# Mutational analysis of an antibody Fv against an ASCH domain protein

The target was an ASCH domain-containing protein from Bacillota, possibly a single domain of it. The site spanned two helices, the loops following them and neighbouring strands.

Target sequence: MFALNFQSSHHEELLQSRIKNCTVRLGDLREVYAENSLVWITFGKKLSPRKKMYQAIIDKIHIKKFSQLTAEDLVHQNPTITTTEELIKFFETLYAKSISPNDIVSVIYFSEVLGE

Starting antibody Fv: VH: EVQLVESGGGLVQPGGSLRLSCAASGFTIKRGYMHWVRKAPGKGLEWVARINTGNGETRYADSVKGRFTISADTSKNTAYLQMNSLRAEDTAVYYCSRILNLRGRRGLYWGQGTLVTVSS VL: DIQMTQSPSSLSASVGDRVTITCRASQDISNFFAWYQEKPGKAPKLLIYSAPLLQSGVPSRFSGSRSGTDFTLTISSLQPEDFATYYCQQYRSSSWTFGQGTKVEIK

Computed backbone of the complex, before any changes:
């Protein structure tokens, strides 16, 4: 509920520059993340301490199949991934399992919160 | 209201120095990138420098390396450009710029600019 | 450095004309690309970002496209307020680079 963590240095750069305002996560995460709730944007590899980057508010959560991801979703998630097939391959590596275009993802849009 | 306000421009002789300021309001410059871009008379836009305010890392255009220094004071919410050994070709309007991701205010934002004239 | 080669350097057009401006990157920059409009005495205004995406508040007569390292800005029906200089930009690197600019002038 309280953090969106990212692990790659490329994602860290995209978040630091404010280019990235969307994350795609496997599954339906509406039990964890709610629209208009506050989260920390954090960076840390799986076995490392997490570093807080900034606070954000969740603008939208869309539940979609991979096949329903739009070009806009992909660009806001990571401009270097230009097709759903590329994203599926990335997720297959990340989760070490086969991913179908019919699998469900949570598309989470967020904005930085002012003040700290 | 999101604002970027540049200041410190003026007339200076070749070889002289100026320090430009970029005061930000409506957002914090903490943990993000701040950029300087310039536009010389009769020429296009030229990126000058950027700083990552999260770790202090800087980058410069080749045309200004060794002469200009970008810095930030996050407690004053202000970025700076120290310009030394100024040349006539440094004459330009200097803009500071930042990408924002605030609710309803996503995109690249620029100040109004400050004019630097390097002339005898 | 990533070079952005913009063409044409200038063009003359009438109100209502369809205008096309192109920009080529010297290497792959994916969708890390933007178009700007500049008018004298004013800061550059973002029109198009991430290659085809229209910035909020920008009229729909503006559109962008990408083919590999070639990027195109199209104004479908030129309006009086569109006479300006247009720049392309890559932001794949945090060391940004801009095209040389295209001045769109009244015929």
């Amino acid at each position: 509920m309280f953090a969106l963590n990212f692990q790659s240095s490329h994602h860290e750069e995209l978040l630091q520059s404010r280019i990235k305002n969307c994350t795609v996560r496997l599954g339906d995460l509406r039990e964890v993340y709610a629209e208009n709730s506050l989260v920390w944007i954090t960076f840390g590899k799986k076995l490392s301490p997490r570093k807080k980057m900034y606070q954000a508010i969740i603008d939208k959560i869309h539940i979609k199949k991979f096949s329903q991801l739009t070009a806009e979703d992909l660009v806001h998630q990571n401009p270097t991934i230009t097709t759903t097939e590329e994203l599926i391959k990335f997720f297959e590596t990340l989760y070490a399992k086969s991913i179908s275009p019919n699998d469900i993802v949570s598309v989470i849009y967020f904005s930085e919160v002012l003040g700290e | 209201e999101v604002q970027l306000v540049e200041s410190g421009g003026g007339l200076v002789q070749p070889g002289g120095s100026l320090r430009l300021s970029c005061a930000a309001s409506g957002f914090t410059i903490k943990r993000g990138y701040m950029h300087w871009v310039r536009k010389a008379p009769g020429k296009g836009l030229e990126w000058v420098a950027r700083i990552n305010t999260g770790n202090g890392e800087t980058r410069y255009a080749d045309s200004v390396k060794g002469r200009f220094t970008i810095s930030a004071d996050t407690s004053k919410n202000t970025a700076y450009l120290q310009m030394n050994s100024l040349r006539a070709e440094d004459t330009a309007v200097y803009y500071c710029s930042r990408i924002l991701n605030l609710r309803g205010r996503r995109g690249l934002y620029w100040g109004q600019g400050t004019l630097v004239t390097v002339s005898s | 450095d990533i070079q952005m080669t913009q063409s044409p350097s200038s063009l003359s057009a009438s109100v209502g004309d369809r205008v096309t401006i192109t920009c080529r990157a010297s290497q792959d920059i994916s969708n890390f690309f933007a178009w700007y409009q500049e008018k004298p005495g004013k800061a550059p205004k973002l029109l198009i970002y991430s290659a085809p995406l229209l910035q909020s508040g920008v009229p729909s007569r503006f559109s962008g496209s990408r083919s590999g390292t070639d990027f195109t800005l199209t104004i479908s029906s030129l309006q009086p307020e569109d006479f300006a200089t247009y720049y392309c930009q890559q932001y794949r690197s945090s060391s940004w680079t801009f095209g040389q600019g295209t001045k769109v002038e009244i015929k």

Antibody residues are marked HC (heavy chain) or LC (light chain) and numbered sequentially along each chain; unmarked residues belong to the target. All structures and binding outcomes were predictions, with no experimental affinity measurements behind them.

Initially, the HC loops engaged Gln16 to Ile19 and the strands around Asp59 and Phe110, while the LC covered Leu14, Ile19, Val75, His76, Pro79 and Thr80. Each variant was compared with its parent, the best design up to that point.

## HC G32P

HC Gly32, in CDR-H1, only grazed Gln16 and Arg18. With proline there, the model judged the Fv far less likely to bind. No reliable pose emerged, perhaps because proline restricts the backbone and removes its amide hydrogen.

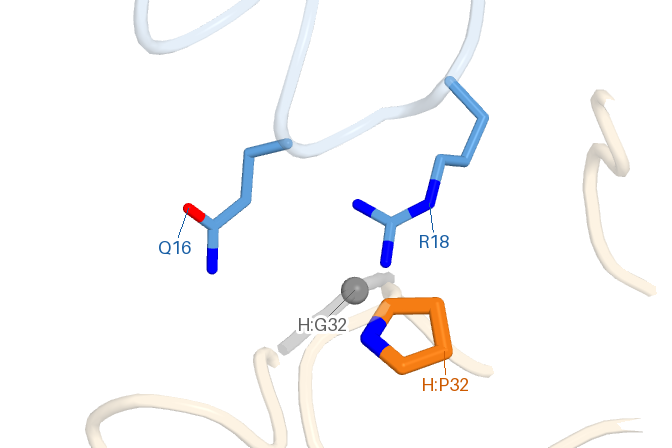
HC G32P beside Gln16 and Arg18, with the old side chain gray, the new one orange and target residues blue. Here and below, any dashes link polar atoms that lie close in one sampled model; some don't hold up in repeat predictions, and the text doesn't count them.

## HC N101H

HC Asn101, in CDR-H3, packed against Arg18, hydrogen-bonded to the Phe110 backbone and paired its main chain with that of Glu112. Histidine made binding much less likely by the model. The complex could not be placed with confidence; the bulkier ring may not have fitted where the small amide reached the strand.

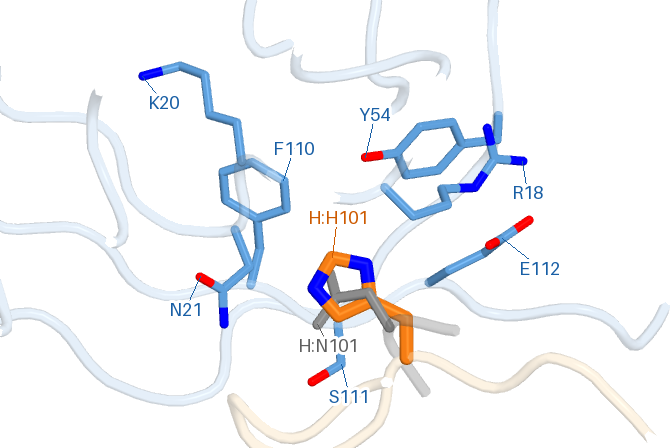
HC N101H among residues including Arg18, Phe110 and Glu112.

## HC L102N/R106Q

In CDR-H3, HC Leu102 lay against Glu112 and Leu114, while HC Arg106 hydrogen-bonded to the Arg18 and Ile19 backbones and packed against Asn21 and His76. The variant was predicted to be far less likely to bind. HC Asn102 retained only Leu114, HC Gln106 retained only the Arg18 bond, and HC Asn101 lost Phe110. New hydrogen bonds elsewhere apparently did not offset the lost packing, although neither mutation could be blamed individually.

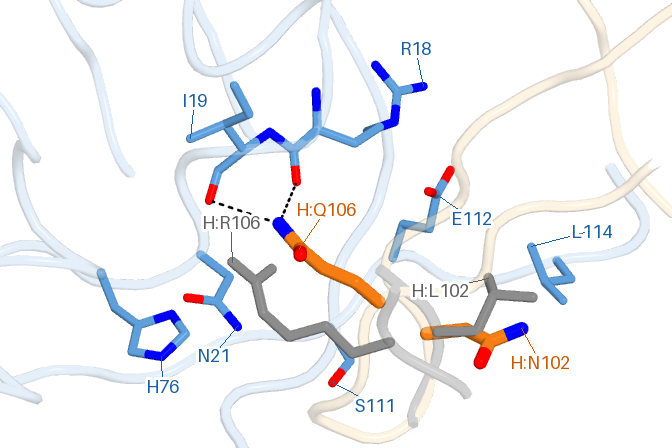
HC L102N/R106Q with Arg18, Ile19, Asn21, His76, Glu112 and Leu114.

## LC F32W

LC Phe32, in CDR-L1, sat among Leu14, Ile19, Pro79 and Thr80. The modelled likelihood of binding fell sharply with tryptophan. Although larger, it packed only against Ile19 and Pro79, suggesting that this mostly nonpolar patch suited a single ring.

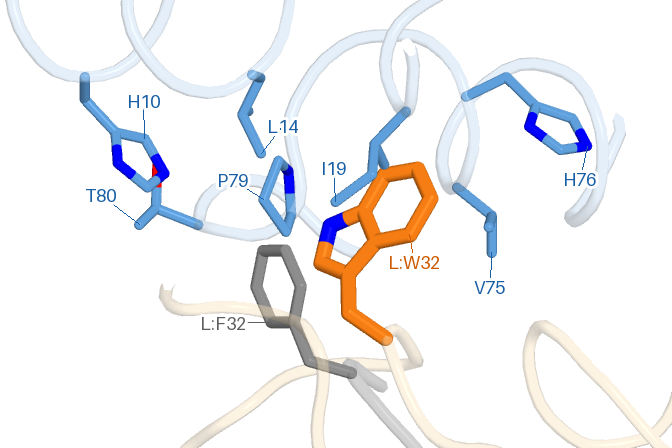
LC F32W with Leu14, Ile19, Pro79 and Thr80.

## HC N52L with LC Y91D

HC Asn52, in CDR-H2, hydrogen-bonded to Gln16, and LC Tyr91, in CDR-L3, rested on Ile19. By the model, this variant was much less likely to bind, and it had no dependable pose. Leucine cannot form a side-chain hydrogen bond, and aspartate would put a charge beside nonpolar Ile19; either or both could have been responsible.

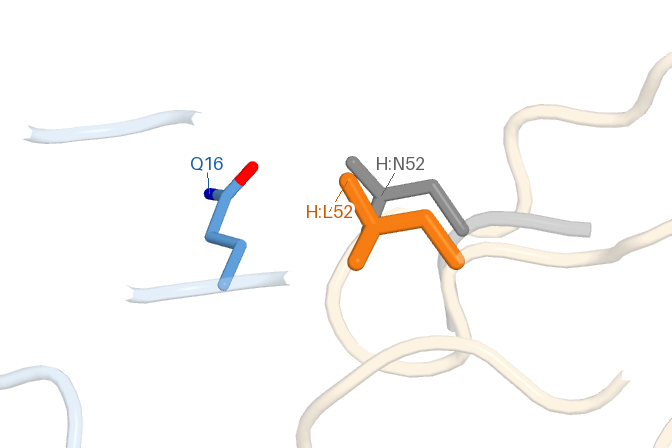
HC N52L beside Gln16.

## HC R31K

HC Arg31, in CDR-H1, bonded to Arg18 through its main chain and also to the Met53 backbone. The lysine variant was more likely to bind, by the model, and became the parent. HC Lys31 kept the Arg18 bond, hydrogen-bonded to the Lys52 backbone and packed against Met53. Its slimmer tip may have fitted this strand more easily in this parent.

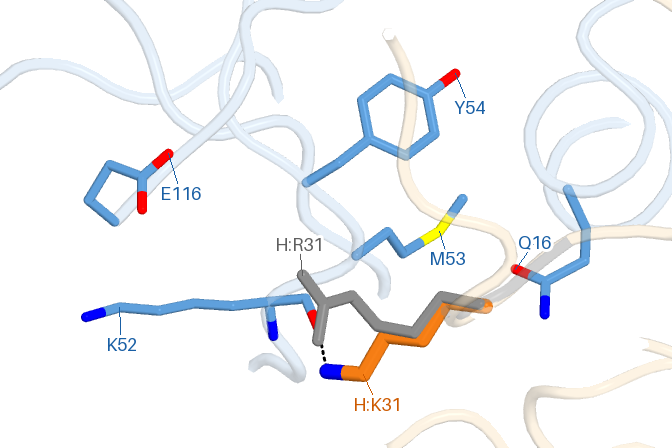
HC R31K near Gln16, Lys52 and Met53.

## HC R106Y

HC Arg106 bridged the Arg18 and Ile19 backbones while leaning on Asn21 and His76. Tyrosine raised the predicted likelihood of binding and was carried forward. It kept the Ile19 hydrogen bond and packed against Ile19, Asn21 and His76, plausibly combining a polar anchor with a broad, rigid face. HC Asn101 gained a bond to Asn21 and LC Asn31 a main-chain bond to Pro79, while HC Arg103 lost its bond to Ile58.

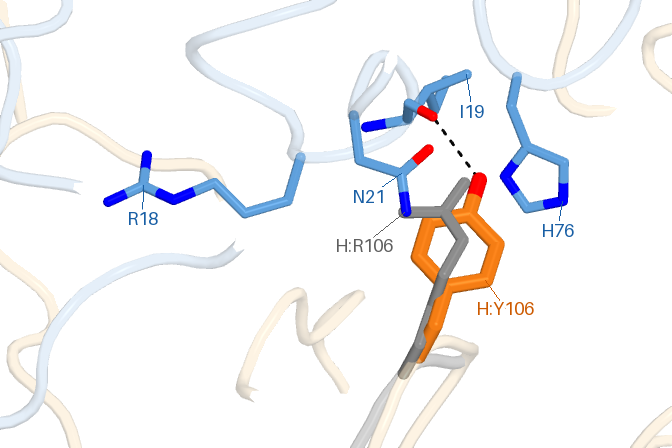
HC R106Y with Arg18, Ile19, Asn21 and His76.

## HC K31R

This mutation restored arginine where HC Lys31 contacted Arg18, Lys52 and Met53. The model found the variant about as likely to bind as its parent, so lysine stayed. Arginine lacked the Lys52 bond but kept the other contacts. That bond therefore seemed dispensable, and lysine's earlier advantage did not clearly persist alongside HC Tyr106.

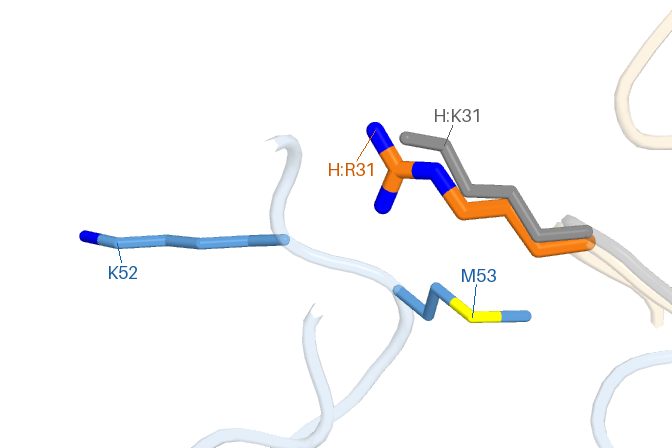
HC K31R beside Lys52 and Met53.

## HC G26V with LC S30G

HC Gly26 lay at the fringe of the site near Leu114, and LC Ser30 packed against Thr80. Predicted binding was essentially unchanged, and neither mutation was kept. HC Val26 remained peripheral, and LC Gly30 merely brushed Pro79 and Thr82. Both positions probably contributed little.

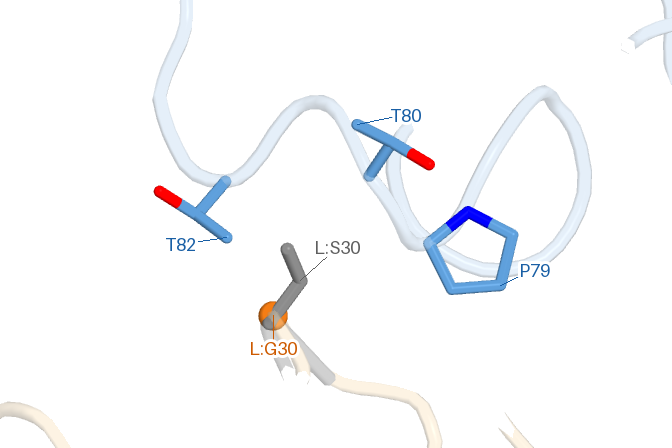
LC S30G near Pro79, Thr80 and Thr82.

## HC Y106F

HC Tyr106 hydrogen-bonded to the Ile19 backbone and packed against Ile19, Asn21 and His76. Removing its hydroxyl left the Fv far less likely to bind in the model. Phenylalanine made only glancing contact with Arg18, Ile19 and His76, while HC Asn101 lost its Phe110 bond and HC Arg103 its Asn36 bond. The hydroxyl probably held the ring in place and thereby steadied CDR-H3.

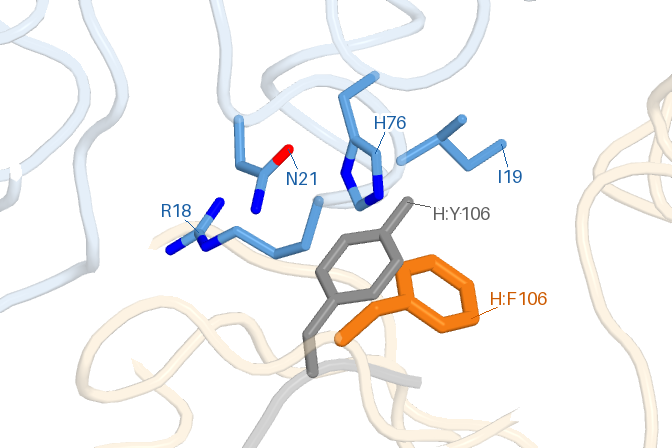
HC Y106F with Arg18, Ile19, Asn21 and His76.

## LC P52F/L53M

In CDR-L2, LC Pro52 had no consistent target contact, and LC Leu53 lay against Glu72 and Val75. The model rated the double mutant more likely to bind, making it the new parent. LC Phe52 reached Ala71 and Val75, and LC Met53 covered Glu72, Val75 and His76, although HC Asn101 lost contact with Asn21. Wider nonpolar coverage of this helix was a likely explanation, but the two contributions were not separated.

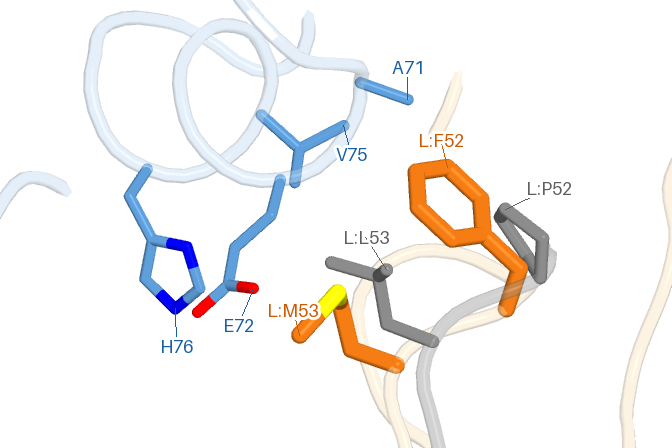
LC P52F/L53M with Ala71, Glu72, Val75 and His76.

## HC G32Q/G54I

HC Gly32 lightly touched Gln16 and Arg18, and HC Gly54, in CDR-H2, just reached Gln16. Together, the substitutions made binding much less likely by the model. HC Ile54 packed against Gln16 and HC Arg98 gained a salt bridge to Glu112, while HC Gln32 added nothing and the HC Asn101–Arg18 and LC Met53–His76 contacts disappeared. These changes did not readily explain so large a decline; either loop may have needed glycine's conformational freedom.

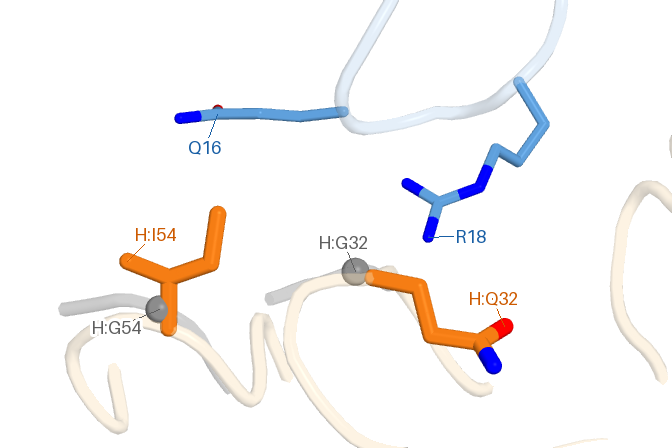
HC G32Q/G54I beside Gln16 and Arg18.

## LC F32R

LC Phe32 still occupied the patch formed by Leu14, Ile19, Pro79 and Thr80. With arginine, the Fv was far less likely to bind, according to the model, and no trustworthy pose was found. A flexible, charged side chain was presumably a poor match for this surface.

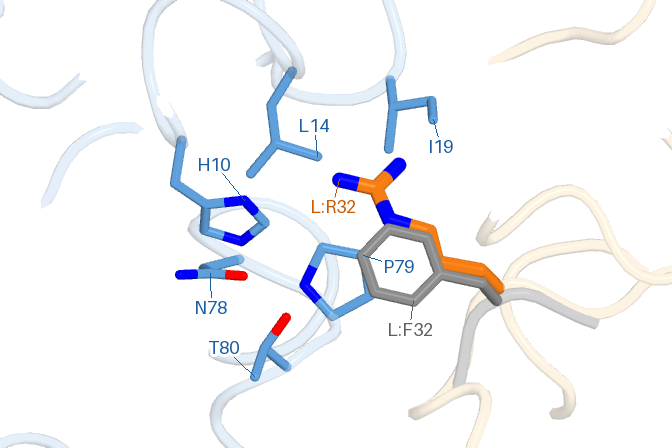
LC F32R laid onto the parent's pose, with Leu14, Ile19, Pro79 and Thr80.

## HC K30Q/I99E

HC Lys30, in CDR-H1, scarcely contacted Arg18, whereas HC Ile99, in CDR-H3, packed against Arg18 and Ile19. The predicted chance of binding dropped steeply, and the pose was uncertain. Glutamate might have paired with Arg18, but burying its charge beside Ile19 could have cost more. An effect of HC K30Q could not be excluded.

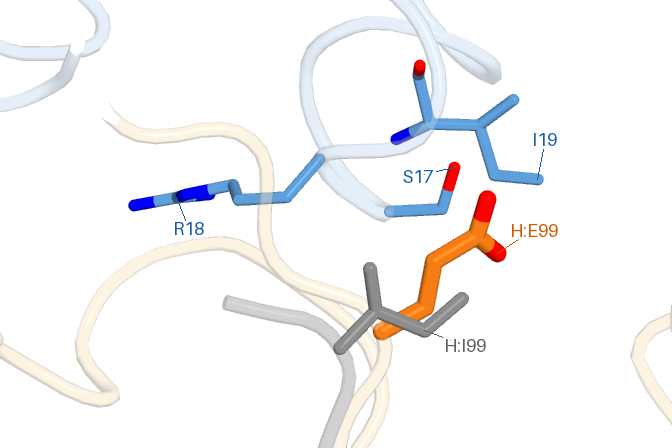
HC I99E laid onto the parent's pose, with Ser17, Arg18 and Ile19.

## The final design

The best design carried HC R31K/R106Y and LC P52F/L53M. By the model, it was far more likely to bind than the starting Fv, and its interface was confidently predicted.

Final sequence: VH: EVQLVESGGGLVQPGGSLRLSCAASGFTIKKGYMHWVRKAPGKGLEWVARINTGNGETRYADSVKGRFTISADTSKNTAYLQMNSLRAEDTAVYYCSRILNLRGRYGLYWGQGTLVTVSS VL: DIQMTQSPSSLSASVGDRVTITCRASQDISNFFAWYQEKPGKAPKLLIYSAFMLQSGVPSRFSGSRSGTDFTLTISSLQPEDFATYYCQQYRSSSWTFGQGTKVEIK

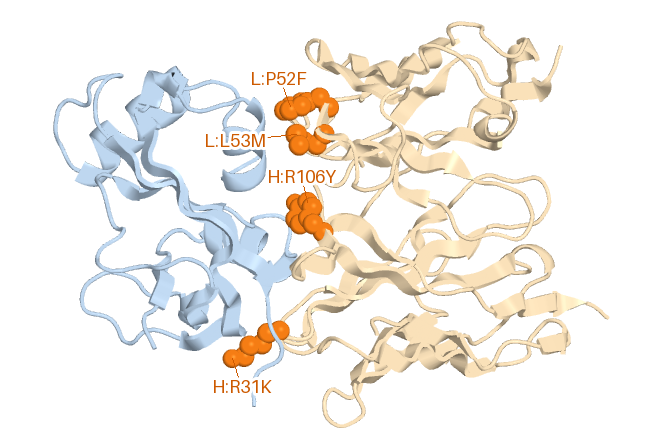
The final complex, with the target pale blue, the Fv pale orange and the changed side chains as orange spheres.

## What the target asked of a binder

The predictions favored an interface centred on Arg18 and Ile19. The clearest preferences were tyrosine at HC 106, offering both a ring and a hydroxyl, asparagine at HC 101 against the Phe110–Glu112 strand, and phenylalanine at LC 32. Phenylalanine and methionine at LC 52 and 53 were favored as a pair on the Ala71–His76 helix, and HC 31 accepted either lysine or arginine.

HC Ile99 and LC Tyr91 supplied packing on Ile19, HC Leu102 lay against Glu112, and HC Asn52 bonded to Gln16, although these were changed only in pairs. HC Arg103, which formed a salt bridge with Asp59, was never varied.

The predictions argued against charges beside Ile19, larger side chains at HC 101 or LC 32, and loss of the HC 106 hydroxyl. They also favored keeping HC Gly32 and, less certainly, HC Gly54, even though neither made much contact.